# Substitutions in a Minibinder Against a Microvirga DUF1476 Protein

Target, a DUF1476 domain-containing protein from Microvirga: MTLFEDRERAFEQMFAHDEEARFRALARRNRLLGQWAATQLGLKGQKADDYVNEVGRSLVAQVVDAGLVEKLRVDFEAGGVNLSEEQIRQKMAELMAVAVTQVRSSTW

Starting minibinder, 84 residues: MSEMERELREILKEALKYIYKRFVGADPSEAFIEAFEKFEIDKYTPEELVEQLKADLEELAKDGDEEAEEIMRMVEEFEEKYLN

Here is the predicted structure of the unmutated complex.
């Protein structure tokens, strides 16, 4: 039990200091989200690639979820996509879980 | 660390603090700032970072926000000094 408890504390401390892993997961999620959003907008080829890159490079999207939600809400409204803020946040949560798994399972 | 990289990190730090404060309502921790700077510098070229900064700050400055405009001027001065 003591060894197991020490290992658990070391893991919590390591996780608390691993902001780089967090940013890698956010960057991966934002790429996945950009791909999904481009599909919702009906974008193809280079236009889809450009949109994915725009989403993935946004400072606001890398720092705060609210900014990314607002960007997508505006883009969807302009593109005639009927998705609510709640639905966007739901997708973001789903893709964050995917992104965390992908980052932990790869050297990405 | 080169003088260019140091100046770019300072710009990234100021942009991060502004965005975080504006949307979260608090200052980011020093550990968060350092991880952000490291991630950005490791992943993107200075040209890509300037493009990223300009795109986001232009949108944030549309409301006449003086702090966003000041950070935008820092980006433009950096670009003129090192990239043009």
């Amino acid at each position: 039990m003591t060894l197991f408890e020490d290992r658990e504390r070391a893991f919590e401390q390591m996780f608390a200091h691993d902001e780089e892993a967090r940013f890698r997961a956010l960057a991966r999620r934002n790429r996945l989200l950009g791909q999904w959003a481009a599909t919702q907008l009906g974008l193809k080829g280079q236009k889809a690639d450009d949109y994915v890159n725009e989403v993935g490079r946004s400072l606001v999207a890398q720092v705060v979820d609210a900014g990314l939600v607002e960007k997508l809400r505006v883009d969807f409204e302009a593109g005639g996509v009927n998705l609510s803020e709640e639905q966007i946040r739901q997708k973001m949560a789903e893709l964050m879980a995917v992104a965390v798994t992908q980052v932990r399972s790869s050297t990405w | 660390m080169s003088e260019m990289e140091r100046e770019l990190r300072e710009i990234l730090k100021e942009a991060l603090k502004y965005i975080y404060k504006r949307f979260v309502g608090a200052d980011p921790s020093e550990a968060f700032i350092e991880a952000f700077e490291k991630f950005e510098i490791d992943k993107y070229t200075p040209e890509e970072l300037v493009e990223q900064l300009k795109a986001d700050l232009e949108e944030l400055a549309k409301d006449g926000d003086e702090e966003a405009e000041e950070i935008m001027r820092m980006v433009e001065e950096f670009e003129e000094k090192y990239l043009n």

The site spans two mostly helical stretches of the target. One sets F23 among charged E19, E20 and R24; the other combines G56, R57, S58 and Q62 with hydrophobic L59, V60, V63 and V64.

Every structure and binding effect here is computed, not measured. Each candidate adds binder substitutions to the best design so far, called the reference, and is compared with it.

## Candidate 1

Q: E37 lies in helix 2 of the starting binder, which has no reliable placement on the target. Which direction does binding move with E37Q?

A: Nowhere; predicted binding stays about flat. Removing the charge leaves the placement unresolved, and the start remains the reference.

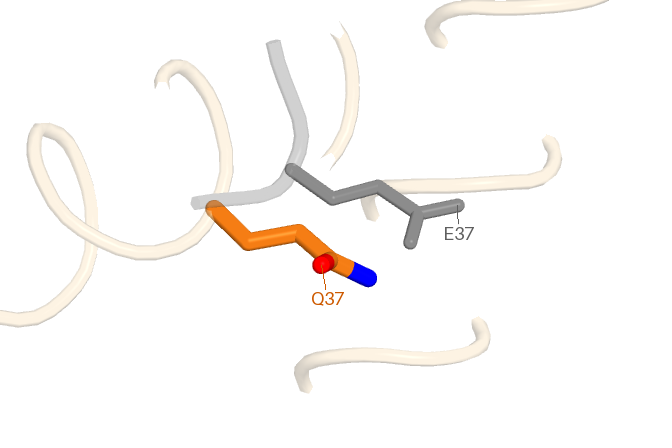
E37Q, with the old side chain gray and the new one orange; target residues, blue in close-ups, are too distant to appear here. In every panel, a dashed line is a polar contact in that particular model; the discussion ignores those that don't recur across predictions.

## Candidate 2

Q: Should I expect K38H in helix 2 and E48D in helix 3, both at positions without established contacts, to boost binding?

A: No, expect a decline. The placement is still uncertain, so contacts offer no explanation.

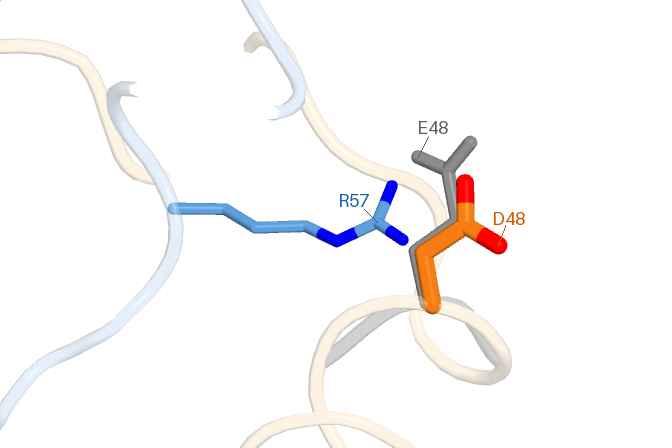
E48D and target R57, with the old binder laid onto the new pose.

## Candidate 3

Q: Binder A15 in helix 1 and Q52 in helix 3 have no assignable partners. Would A15L with Q52I be considered affinity-maturing?

A: Yes, the pair matures predicted affinity and enters the reference. The binder now docks convincingly, with L15 against target L59 and I52 against target R57 and L59. Added hydrophobic surface around L59 probably anchors it, though neither substitution is tested alone.

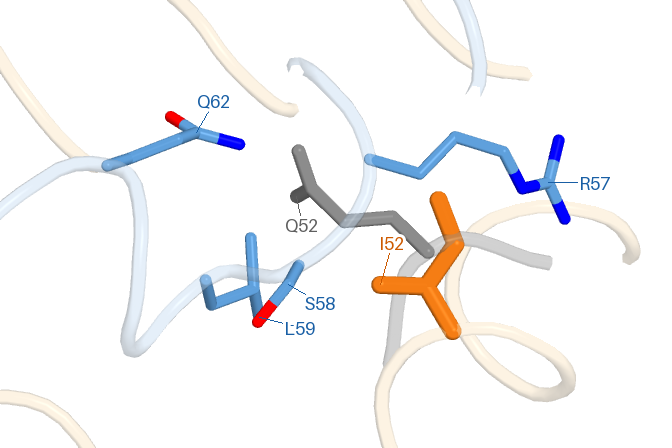
Q52I with target R57, S58, L59 and Q62.

## Candidate 4

Q: Binder S29, in a loop, hydrogen-bonds to target E19, while F36 in helix 2 touches target F23, L59 and V63. Which direction does binding move with S29H and F36Y?

A: Sharply downward in the prediction, and the docking becomes unreliable. Burying a hydroxyl among hydrophobic groups may be costly, as may losing the serine's hydrogen bond.

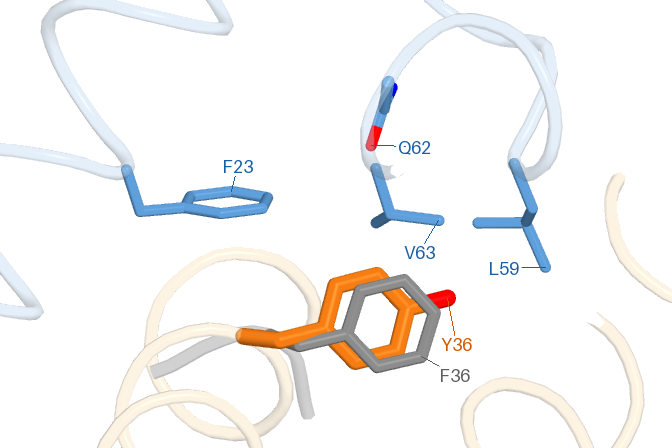
F36Y with target F23, L59, Q62 and V63.

## Candidate 5

Q: Binder I19 in helix 1 meets target V60 and V63; E40 in helix 2 touches target L59 and hydrogen-bonds to Q62. Should I expect I19Y with E40M to boost binding?

A: No, expect a decline, with no dependable placement. Tyrosine may crowd the valines, and methionine is a poor substitute for a hydrogen-bonding carboxylate.

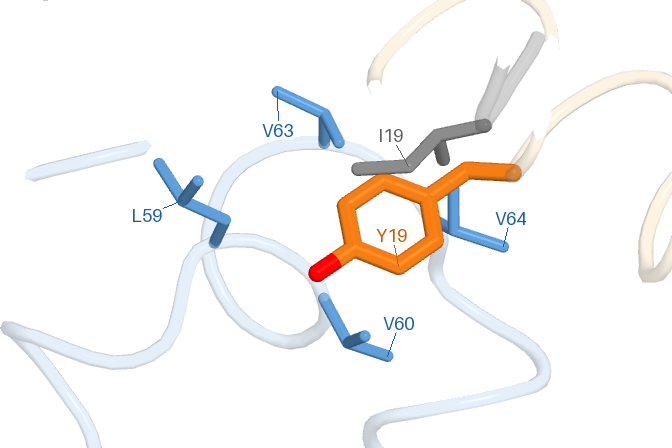
I19Y with target L59, V60, V63 and V64.

## Candidate 6

Q: Binder I19 meets target V60 and V63. In helix 2, A31 touches target E19 and F32 touches target F23, L26 and V63; loop residue D63 has no lasting partner. Would I19V, A31H, F32Y and D63E together mature affinity?

A: No, they severely erode predicted affinity and leave the pose undefined. The larger, more polar residues at 31 and 32 may fit badly, but four simultaneous substitutions obscure the cause.

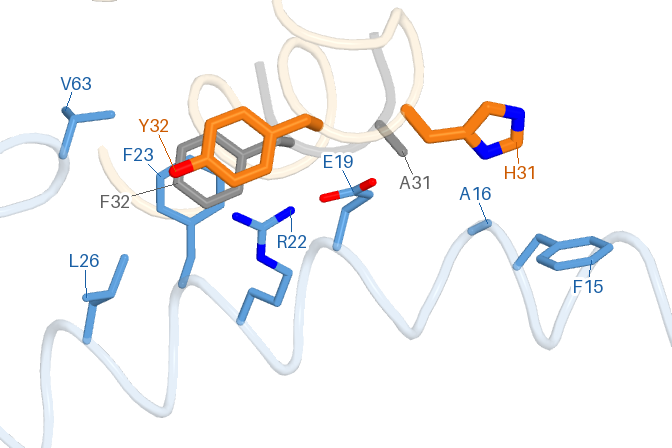
F32Y and A31H with target residues including E19, F23, L26 and V63.

## Candidate 7

Q: Binder K43 in helix 2 makes no consistent target contact. Which direction does binding move with K43E?

A: Upward, as modelled, and K43E is kept. E43 also lacks a steady partner, but contacts shift elsewhere. Binder K38 gains a salt bridge to target E20, binder I19 reaches target V64, and binder A35 trades target E20 for E19. Binder A31 and F32 lose target E19 and V63, respectively. The charge reversal seems to act indirectly, perhaps by reseating helix 2.

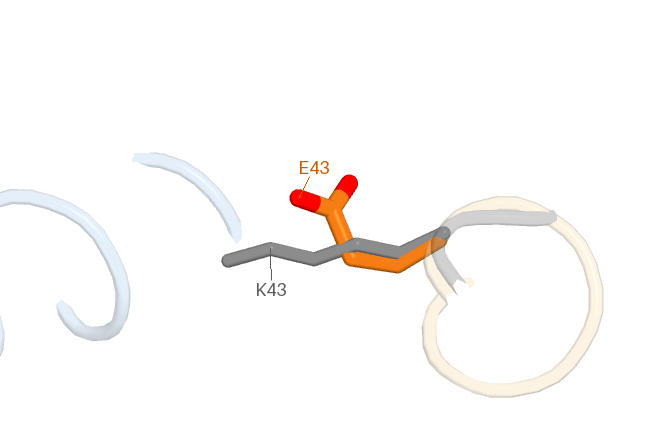
K43E, with the old binder laid onto the new pose and no target residue near enough to draw.

## Candidate 8

Q: In helix 3, binder I52 rests against target R57 and L59, and binder L60 against target V60. Should I expect I52Q with L60F to boost binding?

A: No, expect a steep decline. Both positions keep their partners, but binder E51 loses its salt bridge to target R57, and binder D56 loses its hydrogen bond and packing with target S58. Polarity at 52 or bulk at 60 may displace the helix.

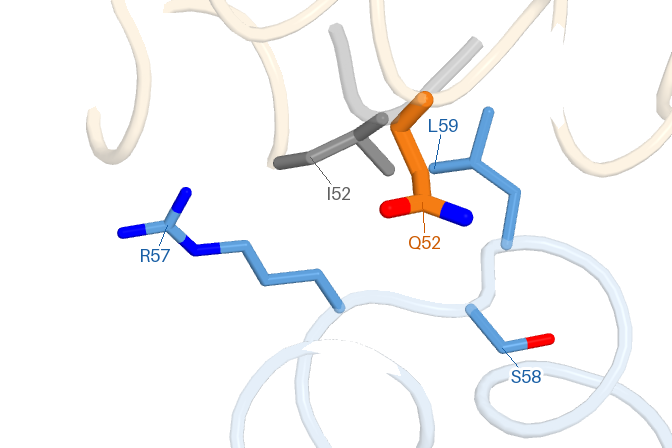
I52Q with target R57, S58 and L59.

## Candidate 9

Q: The binder's own F23, in helix 1, covers target V64, and its L60 touches target V60. Would F23V with L60E count as affinity-maturing?

A: No, computed affinity erodes greatly, and no trustworthy pose remains. Shrinking one hydrophobic side chain and charging the other plausibly uncovers the target's valines.

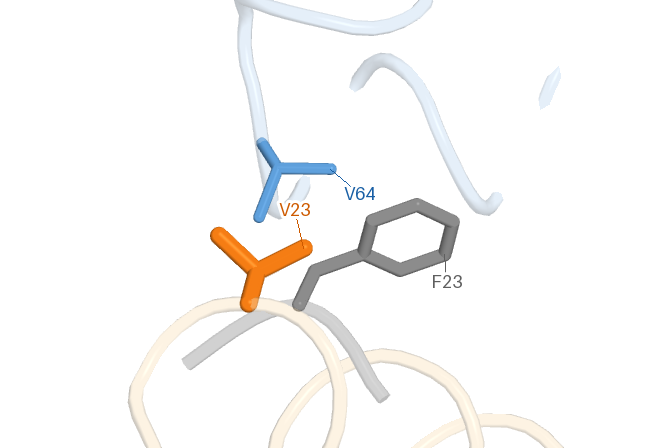
Binder F23V and target V64, with the variant laid onto the earlier pose.

## Candidate 10

Q: Binder M1, at the chain's start, has no regular partner, while F32 touches target E19 and F23. Which way does binding move with M1S and F32L?

A: Upward, by prediction, so both are carried forward. S1 stays free of the target and L32 keeps the same partners. Leucine may fit more comfortably, but the contacts do not explain the gain.

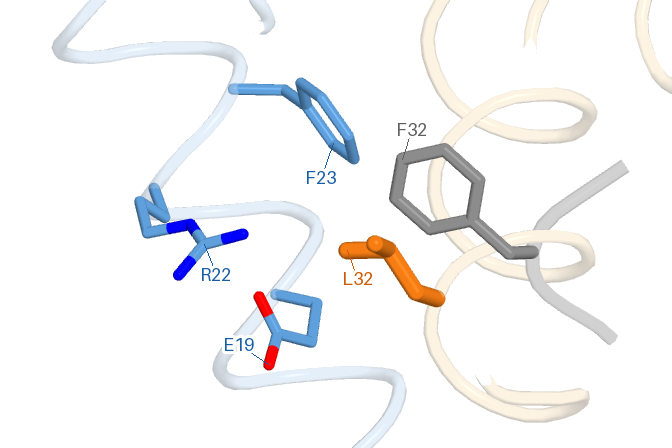
F32L with target E19, R22 and F23.

## Candidate 11

Q: Binder L32 touches target E19 and F23, and binder E40 lies against target L59. Should I expect L32F with E40V to boost binding?

A: No, a decline is likely. F32 contacts only target F23, while V40 still meets target L59. This fits a preference for leucine at 32, although valine, a weaker helix former, could also be responsible.

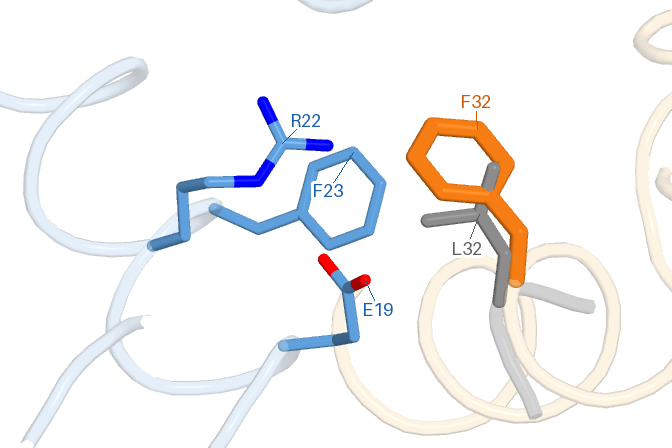
L32F with target E19, R22 and F23.

## Candidate 12

Q: Binder E40 touches target L59, loop residue Y44 leans on target R57, and D63 has no steady partner. Binder D56 touches target S58 and V60, hydrogen-bonding to S58 and the L59 backbone. Would E40V, Y44E, D56E and D63E mature affinity?

A: No, they erode predicted affinity heavily, despite new polar contacts. E44 adds a salt bridge to target R57, and E56 exchanges packing against target V60 for a bond to its backbone. V40 only grazes target L59, and E63 remains unengaged. Losing the aromatic ring at 44 or the packing at 40 may outweigh the additions.

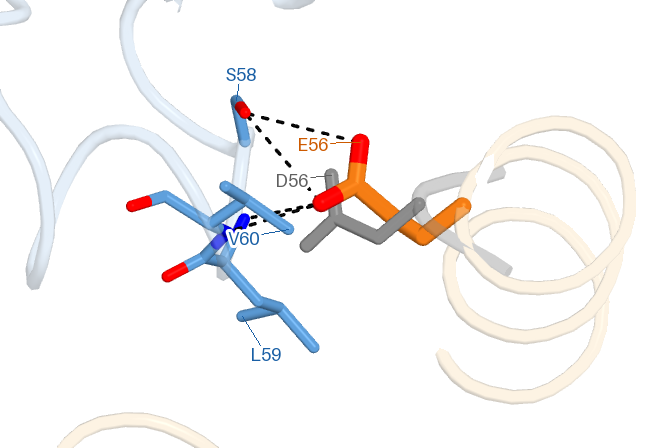
D56E with target S58, L59 and V60.

## Candidate 13

Q: In binder helix 1, L15 meets target L59, I19 meets target V60, V63 and V64, and Y20 meets target V63. Binder Y44 touches target R57. Which direction does binding move with L15F, I19D, Y20W and Y44W?

A: Far downward in the model, with no settled placement. Aspartate facing three valines is a likely culprit, since burying charge is costly, but the larger rings may contribute.

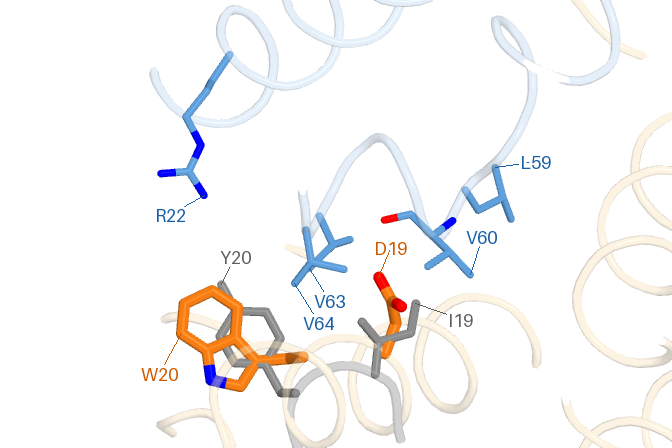
I19D and Y20W with target R22, L59, V60, V63 and V64, the variant laid onto the earlier pose.

## Candidate 14

Q: Binder L16 in helix 1 touches target V63, and binder I52 touches target R57 and L59. Should I expect L16I with I52E to boost binding?

A: No, expect a large drop. Both keep their partners, and E52 adds a salt bridge to target R57. Elsewhere, binder A31 reaches target F15, while binder F36 loses target L59. A carboxylate beside that leucine may cost more than the bridge repays, though L16I could share the blame.

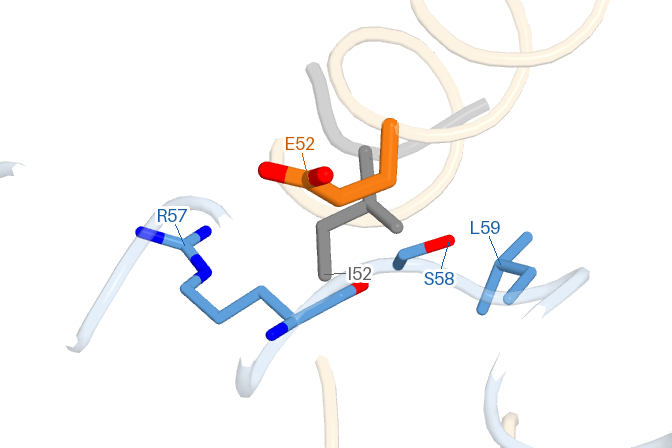
I52E with target R57, S58 and L59.

## Candidate 15

Q: Binder L15 touches target L59, I19 the three target valines, and F39, in helix 2, target F23, R24 and A27. Binder D56 hydrogen-bonds to target S58 and the L59 backbone. Would L15F, I19V, F39A and D56E be considered affinity-maturing?

A: Yes, they mature modelled affinity, and all four join the reference. F15 keeps target L59, V19 keeps target V60 and V63, and A39 only brushes the target. E56 retains both hydrogen bonds, adds one to the target V60 backbone, and lies along S58, L59 and V60.

Binder F23 also gains target V60 and binder E40 bonds to target Q62, while binder L16 and L60 lose their valine contacts. Glutamate's longer reach may help, but D56E, L15F and I19V each appeared in a losing candidate, so their companions probably matter.

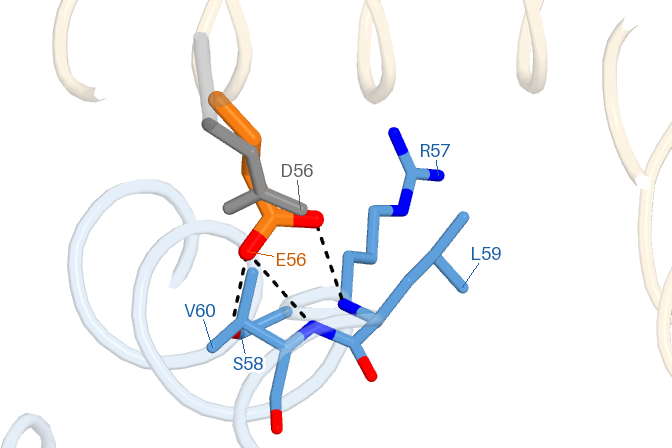
D56E with target R57, S58, L59 and V60.

## Candidate 16

Q: In helix 2, binder A35 nestles against target E19, E20 and F23, and binder K38 touches target E20. Which direction does binding move with A35L and K38H?

A: Steeply downward, as computed. L35 loses target E19, and H38 has no stable partner. Binder S29 gains a hydrogen bond to target E19, but binder F23 and E56 stop packing against target V60. Leucine may wedge the surfaces apart, and histidine probably complements target E20 less well than lysine.

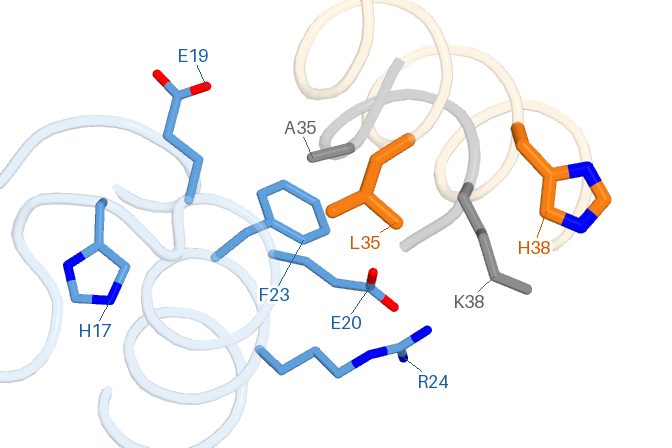
A35L and K38H with target H17, E19, E20, F23 and R24.

## Candidate 17

Q: Binder E43 has no persistent partner, while E56 hydrogen-bonds to target S58 and the L59 and V60 backbone. Should I expect E43Y with E56Q to boost binding?

A: No, expect a major decline. Y43 merely skims target R31. Q56 keeps only its packing against target S58 and its bond to the V60 backbone. An amide probably cannot accept hydrogen bonds as the carboxylate does, and losing the charge at 43 may also hurt.

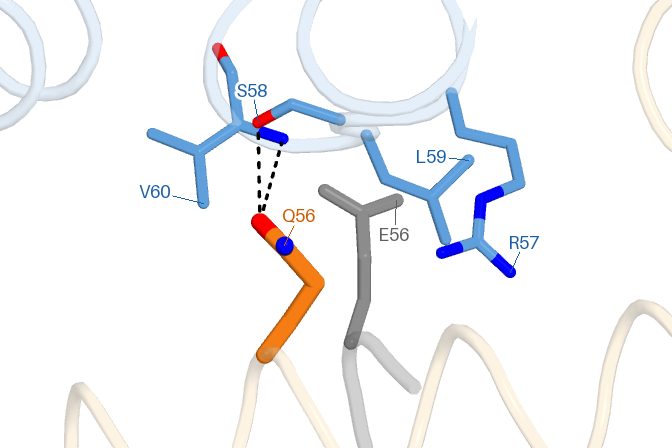
E56Q with target R57, S58, L59 and V60.

## What this target wants

Candidate 15 is the best overall, with a confidently modelled interface and far better predicted binding than the start. It carries M1S, A15F, I19V, F32L, F39A, K43E, Q52I and D56E.

Final sequence: SSEMERELREILKEFLKYVYKRFVGADPSEALIEAFEKAEIDEYTPEELVEILKAELEELAKDGDEEAEEIMRMVEEFEEKYLN

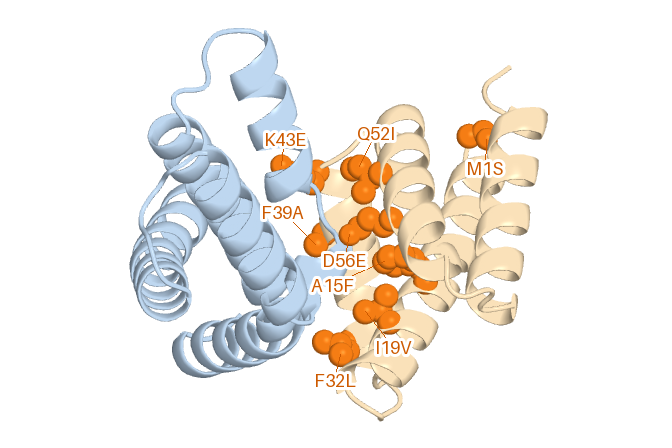
The final complex, target pale blue and binder pale orange, with side chains that differ from the start as orange spheres.

The predictions favor hydrophobic cover for target L59, supplied by binder F15, F36, I52 and L53, and for the target valines, supplied by binder V19, Y20 and F23. They favor a carboxylate at binder 56 to engage target S58 and the neighboring backbone, with binder E40 bonding to target Q62 and Y44 resting on target R57. Across target E19, E20 and F23, the favored binder residues are L32, a small A35 and a positive K38. Glutamate is preferred to lysine at binder 43, despite having no steady contact.

The predictions disfavor candidates with charge or a large ring at binder 19, polar residues at 52, tyrosine at 32 or 36, bulk at 35, or an amide at 56, though each warning rests on combined substitutions. New salt bridges to target R57 do not rescue candidates that give up hydrophobic packing.